# Mutating a minibinder against SarS

A lone cysteine sits in a loop of the binding site on SarS, an HTH-type transcriptional regulator from Staphylococcus aureus. Most of the site is helical, and the binder is a 74-residue, three-helix miniprotein. Every structure and binding effect here is computed, with nothing measured at the bench.

Target: MKYNNHDKIRDFIIIEAYMFRFKKKVKPEVDMTIKEFILLTYLFHQQENTLPFKKIVSDLCYKQSDLVQHIKVLVKHSYISKVRSKIDERNTYISISEEQREKIAERVTLFDQIIKQFNLADQSESQMIPKR

Starting binder: QSPEFRKARRFMSRILKYMREAKEYGYEGVLDDLKDFFLAYVLYAAARGELSPEEVEELLKEFRKGYEEILKAQ

A model of the two together, with the target as the first chain:
């Protein structure tokens, strides 16, 4: 059977619609965007109390300007603190206190519960990304 | 390598394949969503204890390499 562009475009539309529904379900449940939650979950697994901004950009493949915005939100909500180097102000670090780690862990645990409920009903890898 | 790691790596390959195809067809709006879905999958599996920190680091590193290659393609 000849494979054509309409089949590929249809697949991408299906993927976009799936992701739209997923994000619409996640945000009201955790009161944050999926990108903010991805960042929190990443920080949950980090052992260091201080993390270079550049490491986060690299690990999560974020555009630097986007990560600045997500960090700002997490700082505003007291999940993390932003620290600049006194020697070279272009080196920005994220610091995480023990109290902040507990707050992060609590939020990540809540999301885990929500994702399990969502995934069991409507998601499989095959449903999200069809095999052609 | 654990079965969970192999499953995650297969999923990563499929995600990167779709991202590559989407870029080729000019449907770049989906790339960010595919990235978010992969990251959420891996980090969520780690939160459940299904992937070790070393396995997560390897997956993130490999994904970044493939993703950056796709972004450079025209």
């Amino acid at each position: 059977m000849k494979y054509n562009n309409h089949d590929k475009i249809r697949d991408f539309i299906i993927i976009e619609a799936y992701m739209f529904r997923f994000k619409k379900k996640v945000k009201p449940e955790v009161d944050m965007t999926i990108k903010e939650f991805i960042l929190l979950t990443y920080l949950f697994h980090q052992q260091e109390n201080t993390l270079p901004f550049k490491k986060i950009v690299s690990d999560l493949c974020y555009k630097q300007s986007d990560l600045v915005q997500h960090i700002k939100v997490l700082v505003k909500h007291s999940y993390i603190s932003k620290v600049r180097s006194k020697i070279d102000e272009r080196n920005t670090y994220i610091s995480i206190s023990e109290e902040q780690r507990e707050k992060i862990a609590e939020r990540v645990t809540l999301f885990d519960q929500i994702i399990k409920q969502f995934n069991l009903a409507d998601q499989s890898e095959s449903q999200m990304i069809p095999k052609r | 390598q654990s079965p969970e790691f192999r499953k995650a790596r297969r999923f990563m390959s499929r995600i990167l394949k779709y991202m590559r195809e989407a870029k080729e067809y000019g449907y770049e709006g989906v790339l960010d969503d595919l990235k978010d879905f992969f990251l959420a999958y891996v980090l969520y599996a780690a939160a459940r204890g299904e992937l070790s920190p070393e396995e997560v680091e390897e997956l993130l590193k490999e994904f970044r390499k493939g993703y950056e290659e796709i972004l450079k393609a025209q």

Each mutant is compared with the parent sequence, the best design so far. Only a predicted gain is carried forward.

## A40L

What happens when a small alanine in helix 2 grows into leucine?

Result: a predicted gain, and A40L is kept. Binder Ala40 touches only target Ile38, whereas leucine also reaches Phe22, Ile34 and Phe37. It probably fills hydrophobic space that a methyl group leaves empty.

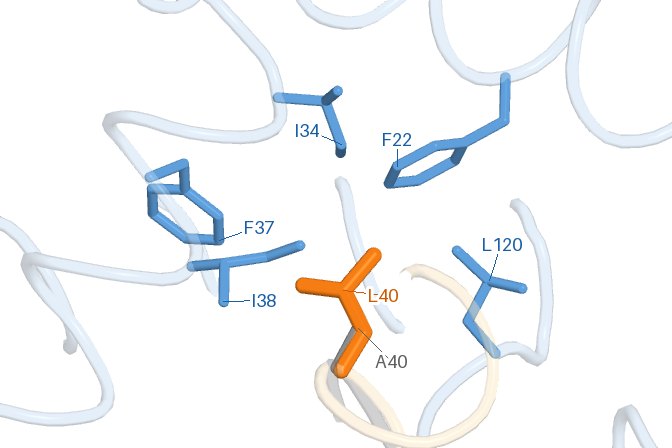
A40L (old side chain gray, new orange) with target Phe22, Ile34, Phe37 and Ile38 (blue). The close-ups each come from a single predicted structure, whose polar contacts are dashed; a bond that most other predictions lack is treated as absent in the text.

## F37M+P53Y

How does methionine in helix 2 fare alongside tyrosine in helix 3?

Result: predicted affinity is higher, and both join the parent sequence. The flexible methionine retains target Met19 and Met128, exchanging Leu120 and Ser124 for Ile15. Binder Pro53 only grazes target His45, while tyrosine rests against target Gln47. Either mutation could be responsible.

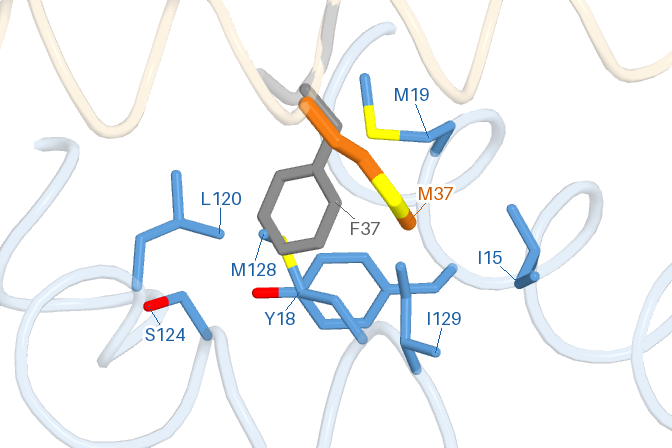
F37M with target Ile15, Met19 and Met128.

## L34F+K35Y

Does helix 2 benefit from two adjacent aromatic rings?

Result: the mutant underperforms in silico. Phenylalanine adds target Phe12 to leucine's Ile15 contact, and tyrosine adds a hydrogen bond to the target's Leu60 backbone. However, binder Phe11, Arg14 and Tyr18 each lose an interaction, suggesting that the added bulk disturbs helix 1.

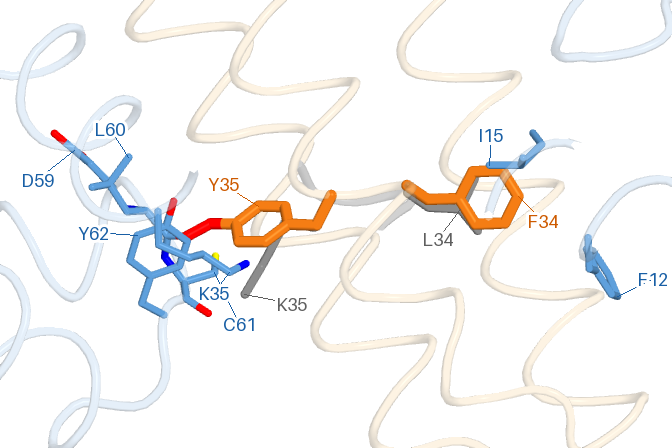
L34F+K35Y with target Phe12, Ile15, Leu60 and Cys61.

## Y25N+L43R

What about asparagine in helix 1 with arginine in helix 2?

Result: a large predicted loss. Binder Tyr25 lies against target Asn5, Lys8 and Phe12, while asparagine merely brushes the first two. Arginine contacts target Tyr62 instead of Thr41 and Tyr42, and salt bridges to target Lys8 and Asp112 disappear. Both mutations may contribute.

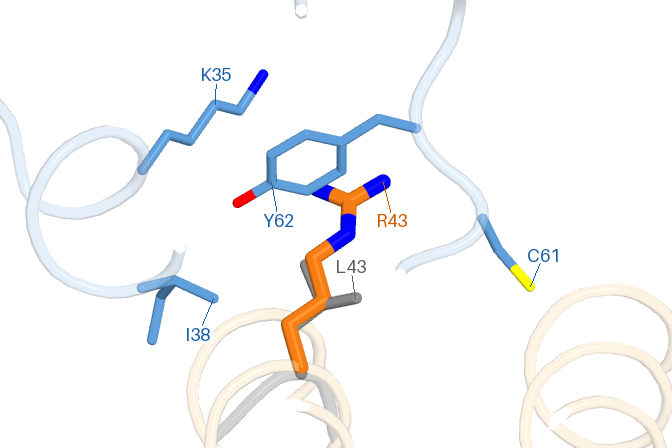
L43R with target Ile38 and Tyr62, the old binder overlaid on the new pose.

## F11L

Can leucine stand in for this helix 1 phenylalanine?

Result: predicted affinity is essentially unchanged. Contact with target Met128 vanishes, and one salt bridge forms elsewhere as another breaks. The ring appears dispensable.

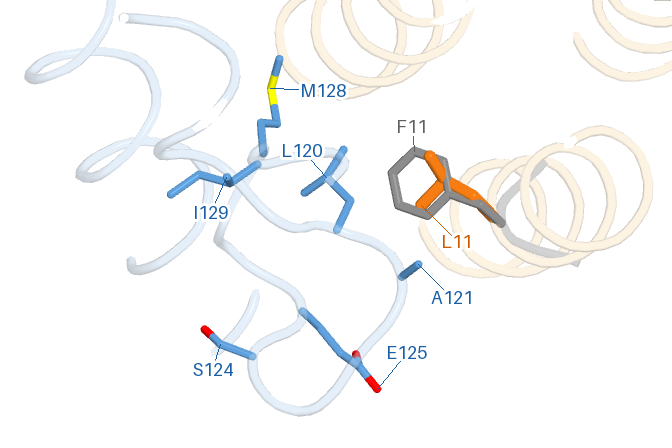
F11L with target Glu125 and Met128.

## D33T

What follows from removing a negative charge in helix 2?

Result: no clear predicted change. Binder Asp33 pairs with target Lys23 but sits near the like-charged Glu16. Threonine gives up the salt bridge and hydrogen-bonds to that glutamate, plausibly an even trade.

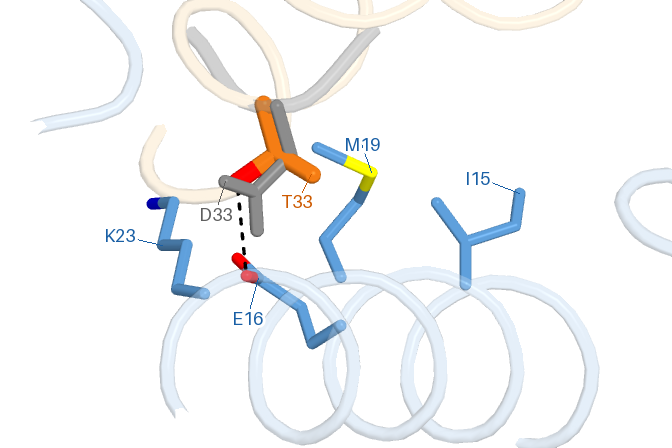
D33T with target Glu16, Met19 and Lys23.

## Y67L

Does it matter whether this helix 3 residue is aromatic?

Result: the mutant matches the parent sequence in silico. Both side chains touch the target's cysteine, Cys61, which apparently needs no ring here.

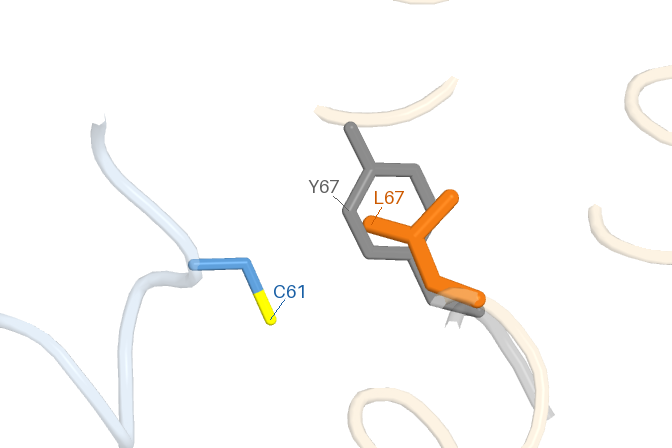
Y67L with target Cys61.

## Y18K

How does a positive charge fare in place of this helix 1 tyrosine?

Result: predicted affinity holds level. A hydrogen bond to target Asp11 becomes a salt bridge, and packing against Phe12, Ile15 and Ile129 persists. Repulsion from target Lys8 and a lost bond to the Pro130 backbone may offset the new pairing.

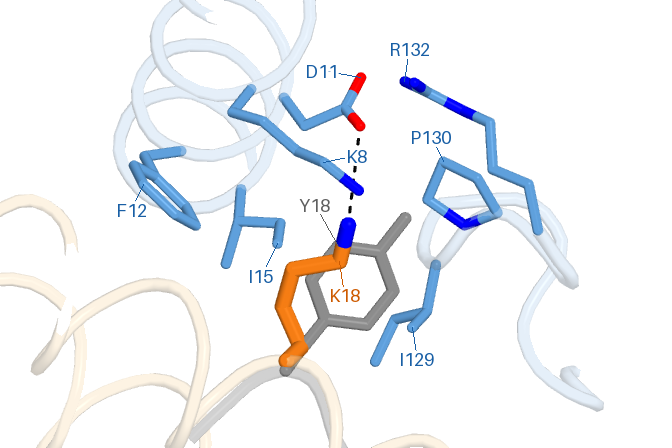
Y18K with target Lys8, Asp11 and Pro130.

## L43N

What if a helix 2 leucine becomes a polar amide?

Result: the mutant outperforms in silico and becomes the parent sequence. Asparagine preserves packing against target Thr41 and Tyr42 and adds a hydrogen bond to His45. Binder Tyr44 also gains target Phe37 and Val108, so the benefit may extend to neighbors.

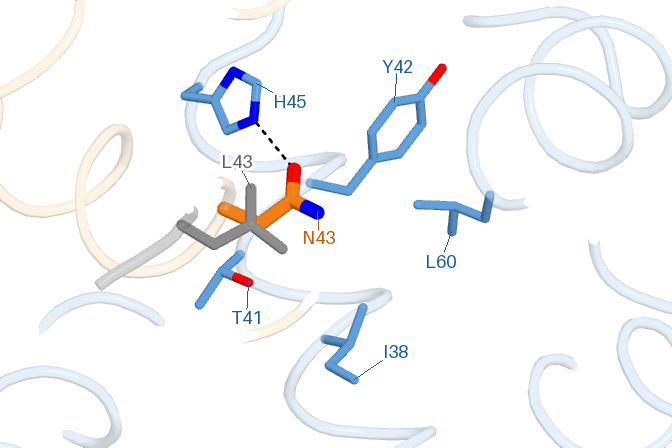
L43N with target Thr41, Tyr42 and His45.

## D32Q+A47W

How does helix 2 respond to losing an acid and gaining a tryptophan?

Result: predicted affinity is lower. Glutamine forfeits the salt bridge to target Lys35. Tryptophan reaches target His45, Ala105 and Val108, but binder Asn43 loses its hydrogen bond to that histidine. The lost polar interactions may outweigh the new packing, though neither mutation is tested alone.

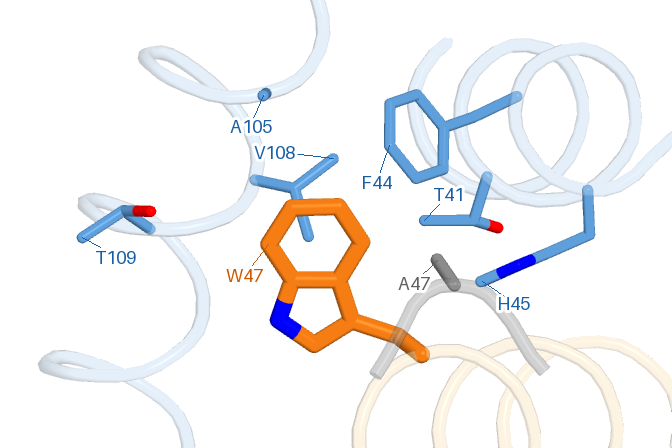
A47W with target Phe44, His45, Ala105 and Val108.

## Y44N

What does asparagine do in place of the tyrosine at this helix 2 position?

Result: a predicted loss. Binder Tyr44 nestles among target Phe37, Val108, Phe111 and Ile115 and hydrogen-bonds to Asp112. Asparagine retains only Ile115, apparently too short to span the patch.

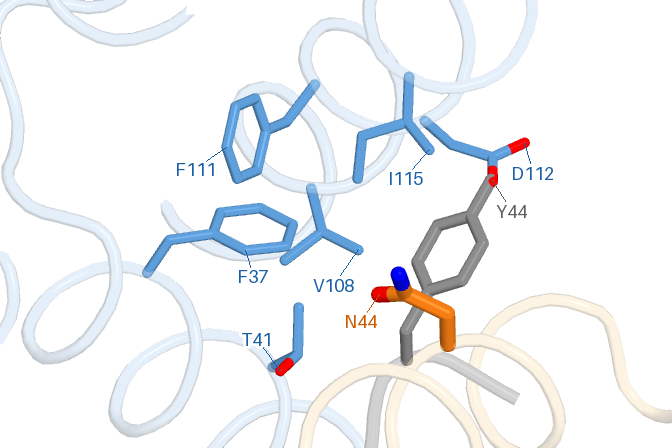
Y44N with target Phe37, Val108, Phe111, Asp112 and Ile115.

## E21W

Is a large ring preferable to glutamate in helix 1?

Result: neither a predicted gain nor a loss. Tryptophan surrenders the salt bridge to target Lys8 but lies against Lys8, Phe12 and Arg132, which seems to compensate.

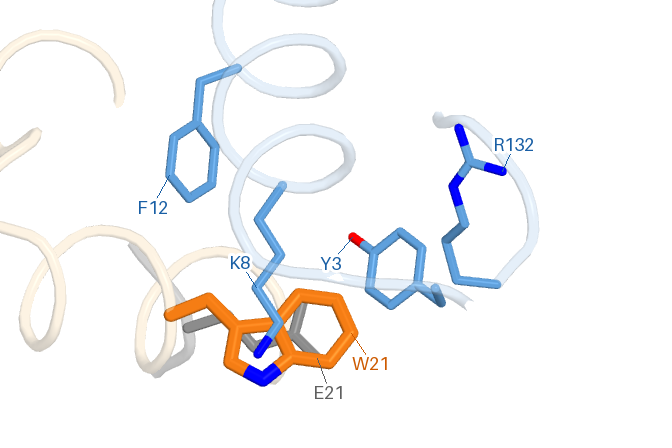
E21W with target Lys8, Phe12 and Arg132.

## Y25F+Y44V

What if tyrosines in helices 1 and 2 both become purely hydrophobic?

Result: the pair underperforms in silico. Phenylalanine keeps target Asn5 and Phe12, trading Lys8 for Ile9. Valine, like asparagine before it, holds only target Ile115. That makes Y44V the likelier cause, without clearing Y25F.

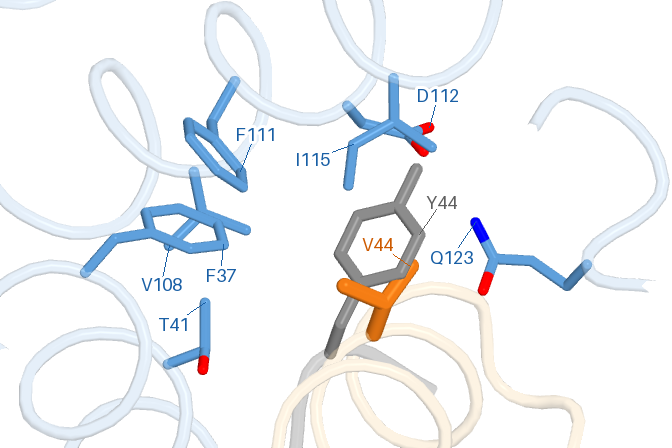
Y44V with target Phe37, Asp112 and Ile115.

## K35Y

How does this helix 2 tyrosine behave without L34F?

Result: predicted affinity is far lower. Tyrosine keeps lysine's hydrogen bond to the target's Cys61 backbone and adds packing against Cys61 and Tyr62. Yet binder Asp36, Leu40 and Asn43 lose interactions with target Lys23, Phe37 and His45, respectively. The ring may unseat its own helix.

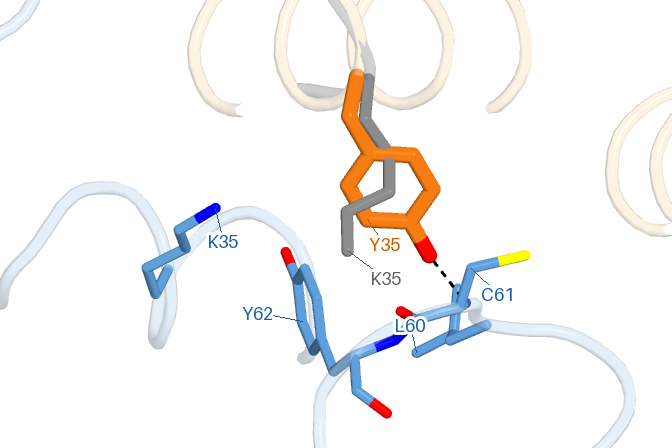
K35Y with target Leu60, Cys61 and Tyr62.

## E21Y

Does tyrosine differ from tryptophan as a replacement for this helix 1 glutamate?

Result: another tie with the parent sequence in silico. Packing against target Tyr3, Lys8 and Phe12 replaces the Lys8 salt bridge, again suggesting an even exchange.

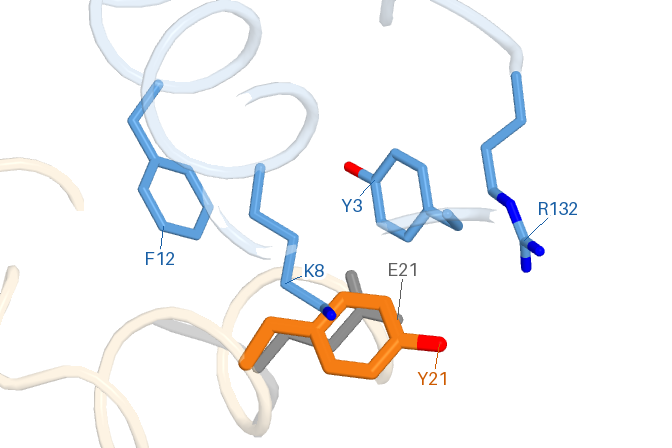
E21Y with target Tyr3, Lys8 and Phe12.

## A22Y+D32P

What comes of more bulk in helix 1 and a proline in helix 2?

Result: a predicted loss. Tyrosine extends from target Phe12 to Ile15, which binder Tyr18 stops touching. Proline removes the salt bridge to target Lys35 and may strain the helix. Both mutants lacking binder Asp32 fall back, but each carries a second mutation.

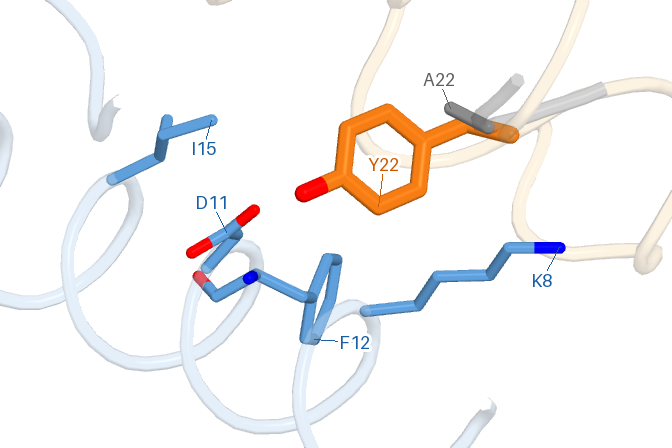
A22Y with target Phe12 and Ile15.

## Y27R

How does arginine suit the loop between helices 1 and 2?

Result: predicted affinity stays about the same. Tyrosine's hydrogen bond to target Glu16 becomes a salt bridge, perhaps balancing lost packing against Ile9 and Ile13.

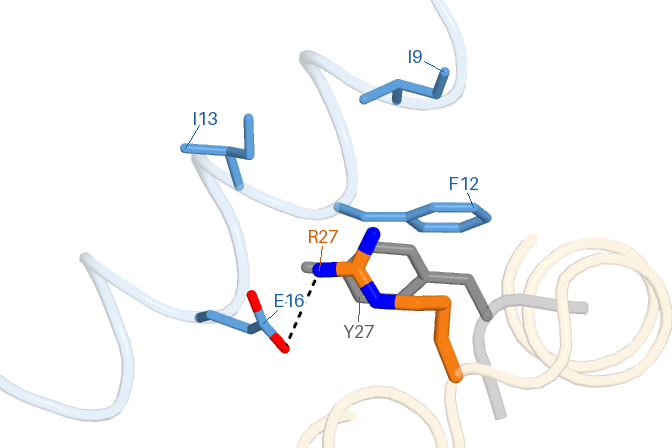
Y27R with target Ile9, Phe12, Ile13 and Glu16.

## Y18K with Asn43 present

Does this helix 1 lysine act differently in the current parent sequence?

Result: again, no appreciable predicted change. Lysine pairs with target Asp11, keeps Ile15 and exchanges Ile129 for Phe12 and Met128. The contacts do not explain why this brings no advantage.

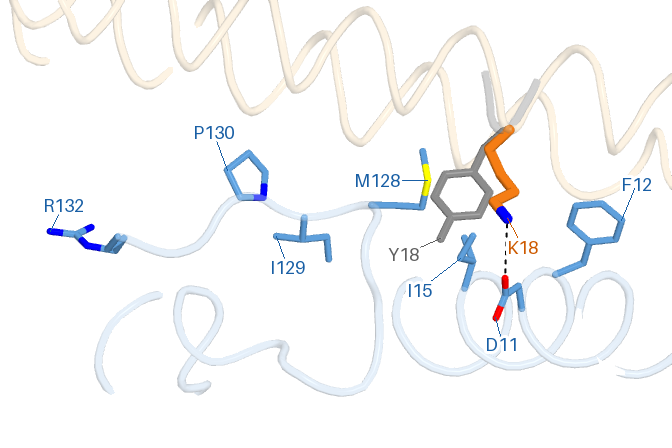
Y18K with target Asp11, Phe12, Ile15 and Met128.

## What SarS wants from a binder

The best design is A40L+F37M+P53Y+L43N, with a confidently modelled interface and a large predicted gain over the start.

Final binder: QSPEFRKARRFMSRILKYMREAKEYGYEGVLDDLKDMFLLYVNYAAARGELSYEEVEELLKEFRKGYEEILKAQ

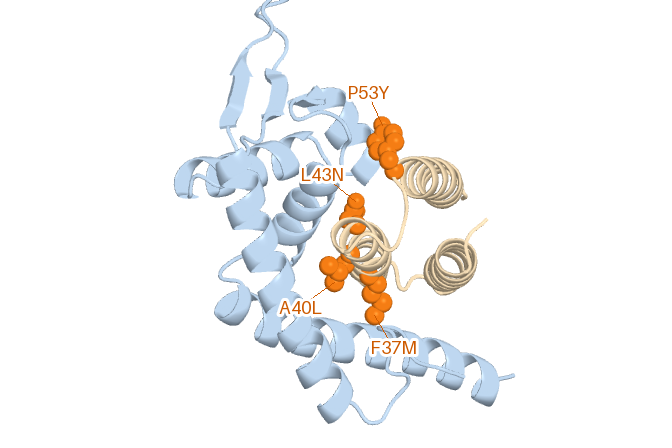
The final complex, target pale blue and binder pale orange, with mutated side chains as orange spheres.

The predictions favor an interface centered on binder helix 2. Leu40 fills the hydrophobic space by target Phe22 and Ile34, compact, polar Asn43 bonds to target His45, and the large ring of Tyr44 spans target Phe37 to Asp112. Binder Met37 and Tyr53 are favored as a pair.

Binder positions 11, 18, 21, 27, 33 and 67 tolerate the substitutions tried, often by exchanging one interaction for another. Keeping the binder's acidic Asp32, aromatic Tyr25 and small Ala22 and Ala47 looks prudent, as does avoiding arginine at 43, although that evidence comes only from double mutants. Most clearly, the predictions favor keeping binder Tyr44 over shorter side chains and binder Lys35 over tyrosine, whose extra local contacts come with losses along the helix.